Scientist: The target is a DUF3240 domain-containing protein from Methylobacillus: MSHTLIQLVVADRLEEAVIDWLLHYPQPLVFETGEVRQYGQPLHSLKEKVAGCRQQVLFTLELPSGQVDDLRSGLYQHFSTELVRFRAMKLE

The starting nanobody, numbered sequentially along its chain, is: QVQLQESGGGLVQAGGSLRLSCVASGRTISSDTTVWFRQAPGKERKFVAAIQFKITGYAESVKGRFTISRDNAKNTVHLQMNSLKPEDTAVYYCHSYDHKNKAGYWGKGTQVTVSS

Co-folded model of the target and the binder:
């Protein structure tokens, strides 16, 4: 059975909403969160310009690979692809 | 105001089937996580099944016998209960969680009684 590592890169203001979504997922999930700073993109808000970066939250979770598409589809029923970015890496 | 109304409970003999419905009014629940719980007299409320979008999950004790489904046109979540056993006897509650407003709503419950 193969597993996939999923990363969600989430706009800072959406952290609690994404946590709540994951905690109410119909199947058991274990995930971690961490603060990250994004560099190299144009910064538009005063907060970002003062900080010199875009502050975001990284979520990390692992799923059986066959469940990944369902999680992605369900997530994007609630969140925009611009504010919650989805990355998937198959594990061996 | 938001209301959830369960229906479809009743008395049935072991081996029989029932179909529970949870109809929502006051808001659309198609994007919610909706969960069926059950509570036997004197016991804690227990998870039975959950649905969000097309993702489903089941308690081990009901897997293969119960099926949760959603009818968005009727703003309704169903629980098809087959091969019923006396230990399935409980009040069944519908709970729907609104992710946008971080608010949960409970129905009043429907009694399911399975006689041997």
């Amino acid at each position: 059975m193969s597993h996939t590592l999923i990363q969600l890169v989430v706009a800072d203001r959406l952290e609690e909403a994404v946590i709540d979504w994951l905690l109410h997922y119909p199947q058991p999930l274990v995930f971690e969160t961490g603060e990250v700073r994004q560099y190299g993109q144009p910064l538009h808000s005063l907060k970002e310009k003062v900080a010199g970066c875009r502050q975001q939250v990284l979520f990390t979770l692992e799923l059986p690979s066959g469940q990944v598409d369902d999680l992605r589809s369900g997530l994007y029923q609630h969140f925009s692809t611009e504010l919650v970015r989805f990355r998937a890496m198959k594990l061996e | 105001q938001v209301q959830l109304q369960e229906s479809g409970g009743g008395l049935v003999q072991a081996g029989g089937s029932l179909r529970l419905s949870c109809v929502a009014s006051g808001r659309t629940i198609s994007s919610d996580t909706t969960v069926w719980f059950r509570q036997a007299p004197g016991k804690e409320r227990k998870f039975v099944a959950a649905i969000q979008f097309k993702i489903t999950g089941y308690a081990e004790s009901v897997k293969g016998r119960f099926t949760i489904s959603r009818d968005n046109a009727k703003n309704t979540v169903h629980l098809q209960m087959n091969s019923l056993k006396p230990e399935d006897t409980a009040v069944y509650y519908c709970h729907s969680y609104d992710h946008k407003n971080k608010a949960g709503y409970w129905g009043k419950g429907t009694q399911v009684t399975v006689s041997s």

Colleague: Every structure and outcome we discuss is computed rather than measured.

Scientist: What does H99F do, in the binder's CDR3?

Colleague: It is predicted to bind far better and is carried forward. Like the histidine, Phe99 lies against the target's Trp21, His24 and His78. Since the partners are the same, I infer that a nonpolar ring suits this aromatic cluster better than a polar one.

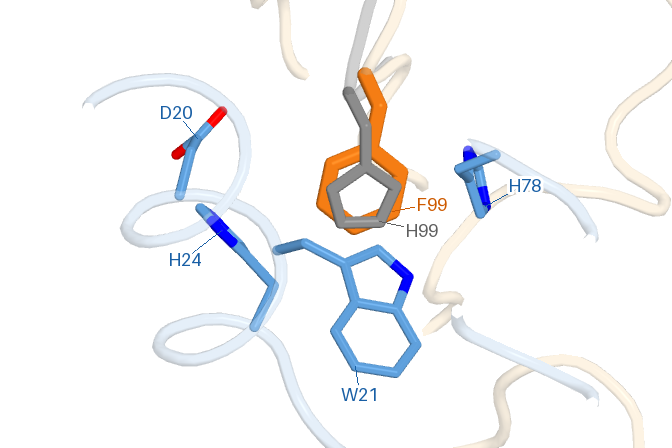
H99F, with the old side chain gray, the new one orange, and target residues Asp20, Trp21, His24 and His78 blue. Only one of the repeated predictions is pictured each time, with dashes for its possible hydrogen bonds; the description keeps to bonds found in a majority of the models.

Scientist: And F53Y, in CDR2?

Colleague: The variant is far less likely to bind, by the model, so Phe53 stays. Its ring touches the target's Ser73 and Gln77. Tyrosine adds only a hydroxyl, but the variant cannot be placed reliably on the target, so contacts cannot explain the loss.

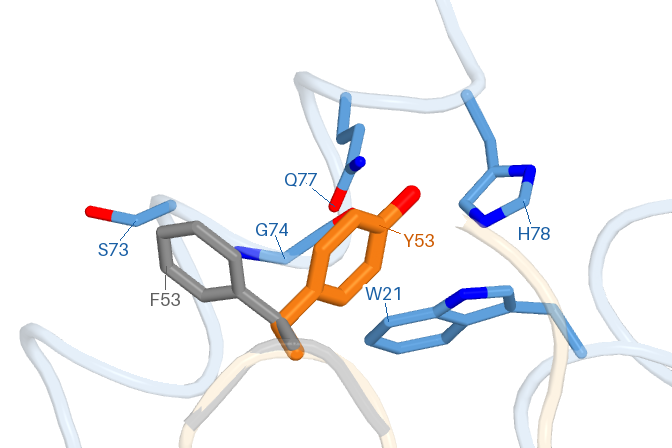
F53Y laid onto the earlier design's pose, with target Trp21, Ser73, Gly74, Gln77 and His78.

Scientist: What about F99L, back in CDR3?

Colleague: The modelled interface deteriorates, and Phe99 is kept. Leucine still reaches the target's Trp21, His24 and His78, but a smaller, branched side chain probably fits against their rings less well than a flat aromatic face.

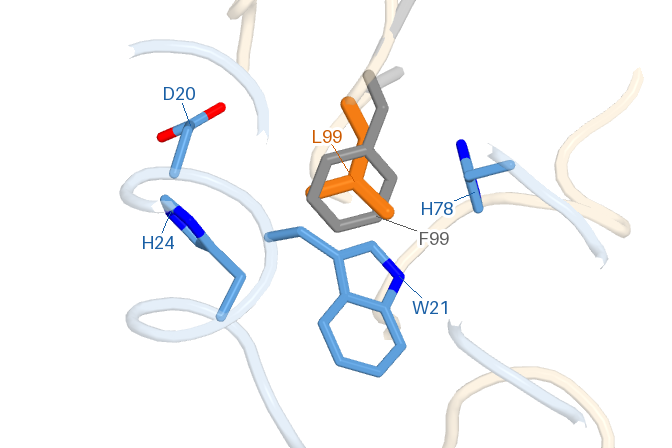
F99L beside target Asp20, Trp21, His24 and His78.

Scientist: How does Q52L fare, in CDR2?

Colleague: The modelled interface improves greatly, so the best design so far now carries H99F+Q52L. Leucine keeps glutamine's contacts with the target's Trp21 and Pro26, whose largely nonpolar surfaces plausibly prefer it to an amide. The binder's neighbouring Phe53 also gains contact with target Gly74 and His78, which may contribute.

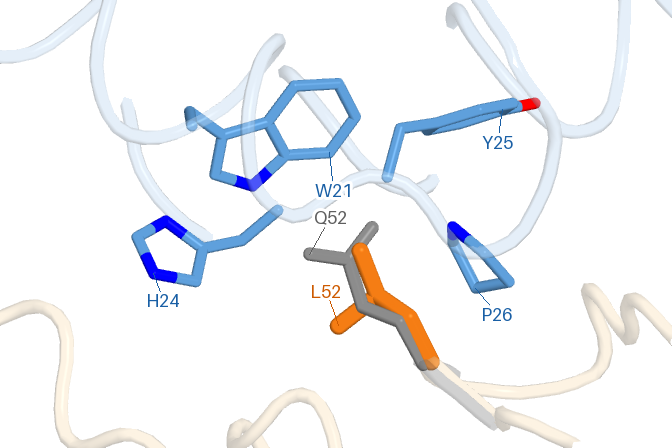
Q52L with target Trp21, His24, Tyr25 and Pro26.

Scientist: On that background, what does F99I do?

Colleague: It is predicted to bind worse and is dropped. Isoleucine retains the target's Trp21 and His78 but trades His24 for Asp20. Taken with the leucine result, this suggests that the ring's shape matters as well as its hydrophobicity.

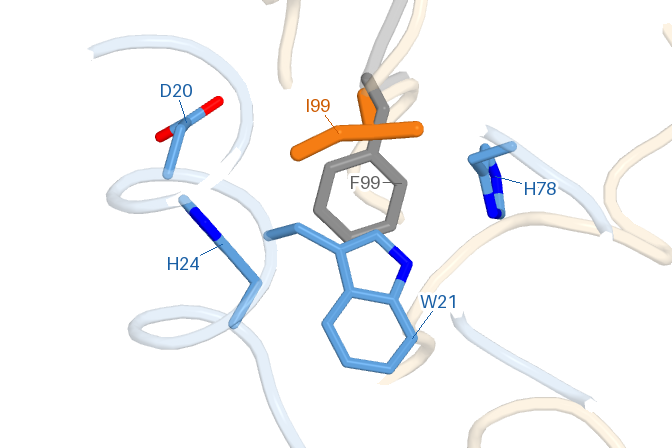
F99I among target Asp20, Trp21, His24 and His78.

Scientist: What happens with L52F?

Colleague: Predicted binding is far worse, so Leu52 remains. Phenylalanine still meets the target's Trp21 and Pro26 and extends to Gly74 and His78, which the binder's Phe53 now loses. The larger side chain seems to crowd out its own neighbour.

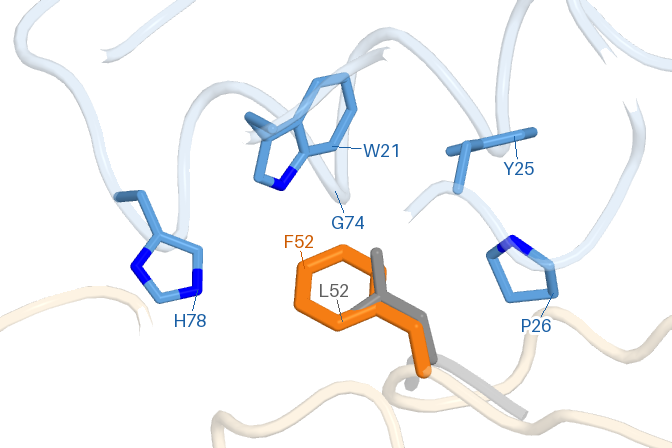
L52F with target Trp21, Tyr25, Pro26, Gly74 and His78.

Scientist: And T56I, further along CDR2?

Colleague: The modelled interface is about the same, and Thr56 stays. Both residues hydrogen-bond to the target's Gln27 through their backbone, which probably explains why the side chain matters little.

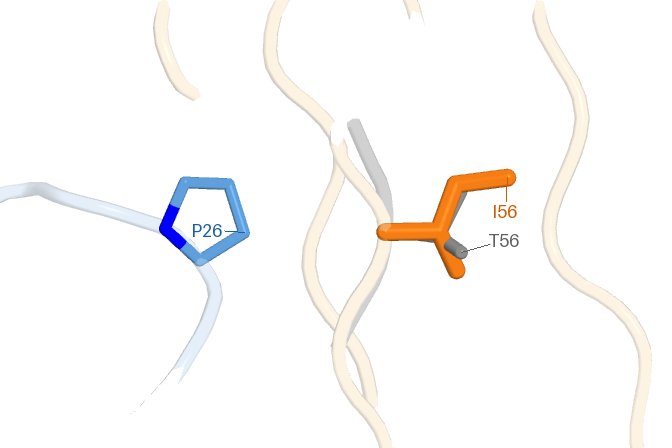
T56I near target Pro26.

Scientist: What about A50I, at the start of CDR2?

Colleague: By the model, it is much less likely to bind, and it is set aside. Alanine and isoleucine both touch the target's Pro26. The extra bulk finds no new partner and may be hard to accommodate, though the contacts alone don't show that.

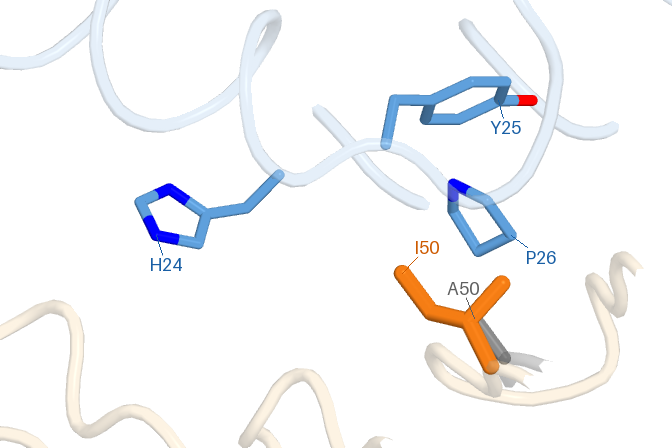
A50I beside target His24, Tyr25 and Pro26.

Scientist: Turning to CDR1, what does S31Q do?

Colleague: Predicted binding is essentially unchanged, so Ser31 is retained. The hydrogen bond to the target's His78 comes from the binder's main chain and survives the longer side chain.

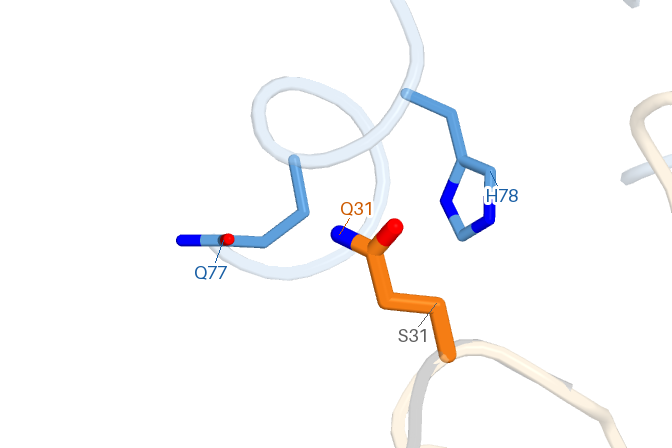
S31Q with target Gln77 and His78.

Scientist: How about Y97D, in CDR3?

Colleague: The modelled interface deteriorates sharply, and Tyr97 stays. Tyrosine hydrogen-bonds to the target's Asp20 and rests against both Asp20 and His24. Aspartate keeps only the His24 contact, and its negative charge may repel Asp20. The binder's Phe99 also changes partners, losing target His24 and gaining Ala17, Asp20 and Phe79, so the disturbance appears to spread.

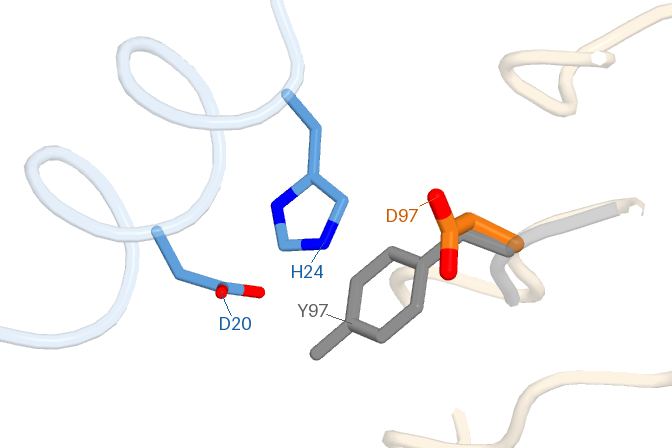
Y97D beside target Asp20 and His24.

Scientist: What comes of S31T, in CDR1?

Colleague: It is about as likely to bind, by the model, and is not adopted. Threonine makes the same backbone hydrogen bond to the target's His78 as serine, again suggesting a tolerant position.

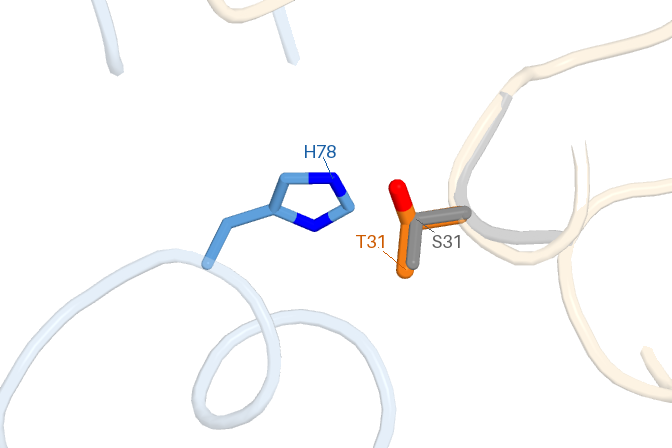
S31T next to target His78.

Scientist: And Y97H?

Colleague: It is predicted to bind about as well as the best design so far, which keeps Tyr97. Histidine preserves the contacts with the target's Asp20 and His24, including the hydrogen bond to Asp20. It adds a hydrogen bond to His24, and the binder's Lys102 now touches target Ala17, without evident benefit. A ring that can donate a hydrogen bond to Asp20 seems to be what counts.

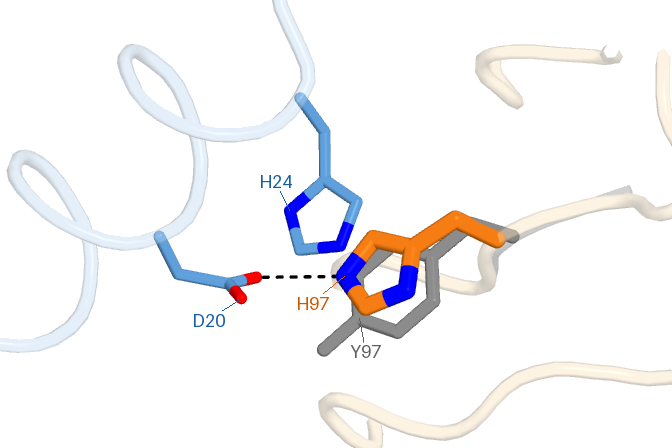
Y97H with target Asp20 and His24.

Scientist: What does T33L do, in CDR1?

Colleague: That variant is predicted to bind far worse and is discarded. Threonine touches the target's His24 and hydrogen-bonds to its backbone. Leucine keeps the contact but has no hydroxyl for the bond, and may leave that backbone group covered without a partner.

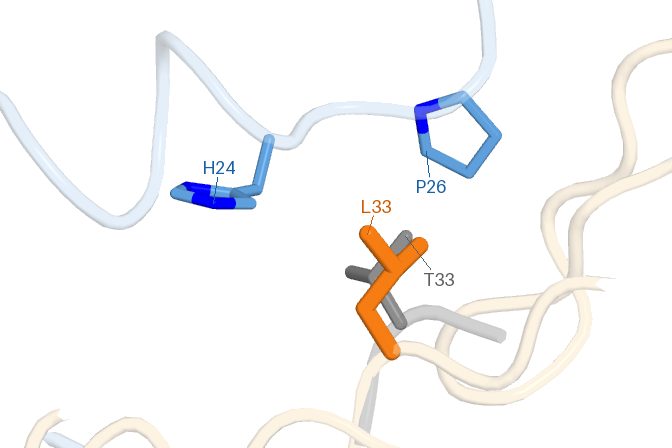
T33L near target His24 and Pro26.

Scientist: And T56S, in CDR2?

Colleague: The modelled interface holds steady, so Thr56 remains. Serine keeps the backbone hydrogen bond to the target's Gln27. The binder's Ile55 gains contact with Gln27 too, to no clear effect.

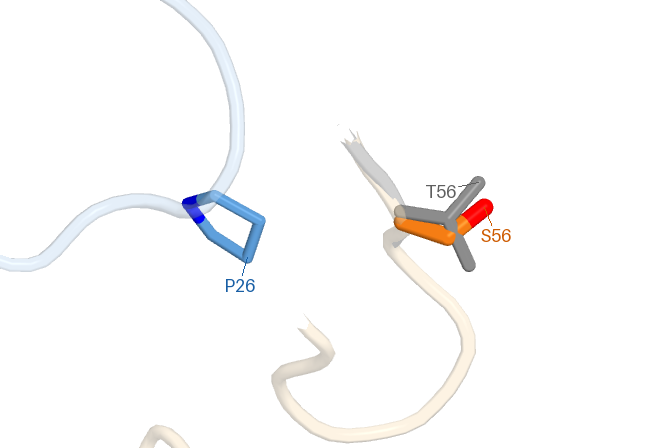
T56S beside target Pro26.

Scientist: How does A50R turn out?

Colleague: It is less likely to bind, by the model, and Ala50 stays. Arginine touches the target's Pro26 as alanine does, but its charge finds no salt bridge. With both larger replacements losing ground, I infer that a small side chain fits best.

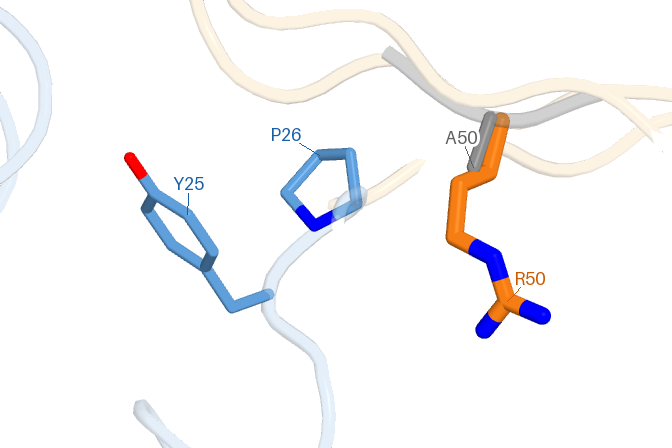
A50R with target Tyr25 and Pro26.

Scientist: What about T33S, in CDR1?

Colleague: Predicted binding is worse, so Thr33 is kept. Serine still touches the target's His24 but loses the hydrogen bond to its backbone, despite having a hydroxyl. Threonine's methyl group may help hold the hydroxyl in position.

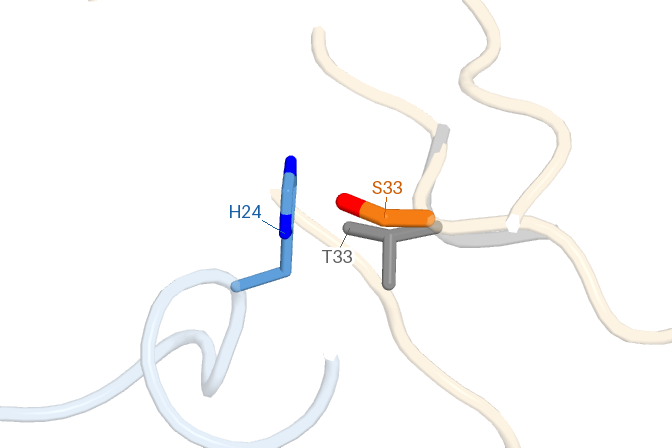
T33S next to target His24.

Scientist: And F53K, in CDR2?

Colleague: The modelled interface deteriorates severely, and the substitution is dropped. Phe53 covers the target's Gly74, Gln77 and His78, whereas lysine reaches only Gln77. The backbone hydrogen bond from the binder's Ser31 to His78 also disappears. A flexible, charged chain is probably a poor replacement for a ring lying along this helix.

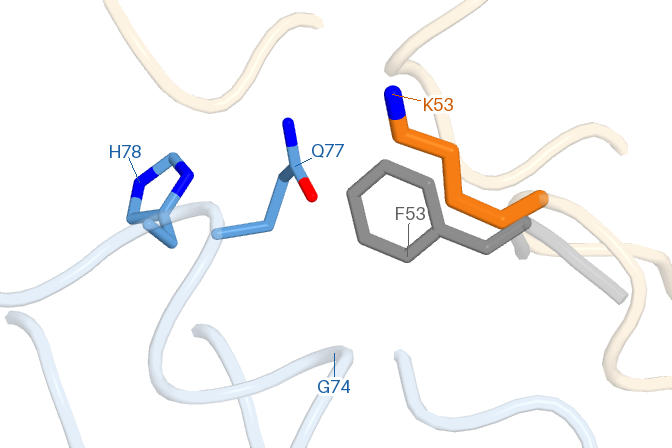
F53K beside target Gly74, Gln77 and His78.

Scientist: Which design is best overall?

Colleague: The one with H99F+Q52L, which is predicted to bind far better than the start and has a confidently modelled interface. Its sequence is: QVQLQESGGGLVQAGGSLRLSCVASGRTISSDTTVWFRQAPGKERKFVAAILFKITGYAESVKGRFTISRDNAKNTVHLQMNSLKPEDTAVYYCHSYDFKNKAGYWGKGTQVTVSS

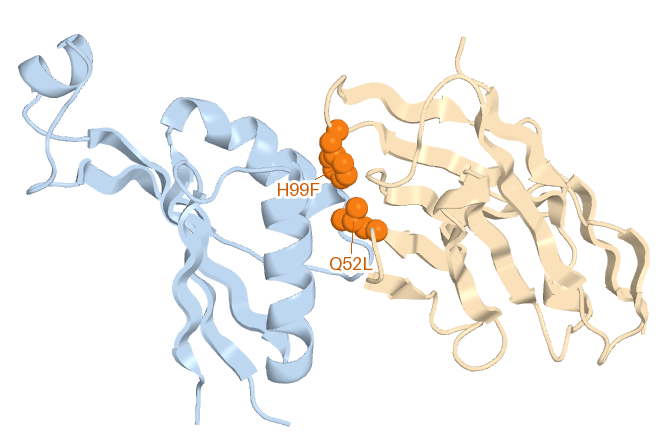
The whole final complex, with the target pale blue, the binder pale orange, and the binder's Leu52 and Phe99 side chains as orange spheres.

Scientist: So what does this target want from a binder?

Colleague: The predictions favor a nonpolar centre with closely matched shapes. At binder position 99 they prefer phenylalanine to histidine, leucine or isoleucine against the target's Trp21, His24 and His78. At 52 they prefer leucine against target Trp21 and Pro26, apparently leaving room for the binder's Phe53 along target Gly74, Gln77 and His78. Position 50 does best with a small alanine beside target Pro26. The binder's Ile55 touches target Tyr25, Pro26 and Asp70, but no variant tests it.

Around that centre, they favor side chains that make specific hydrogen bonds: threonine at binder position 33 for the backbone of target His24, and tyrosine or histidine at 97 for target Asp20. Binder positions 31 and 56 bond through their own backbones and tolerate the substitutions tried.

They argue against extra bulk at binder position 50, phenylalanine at 52, tyrosine or lysine at 53, a negative charge at 97, and replacements at 33 that give up its hydrogen bond.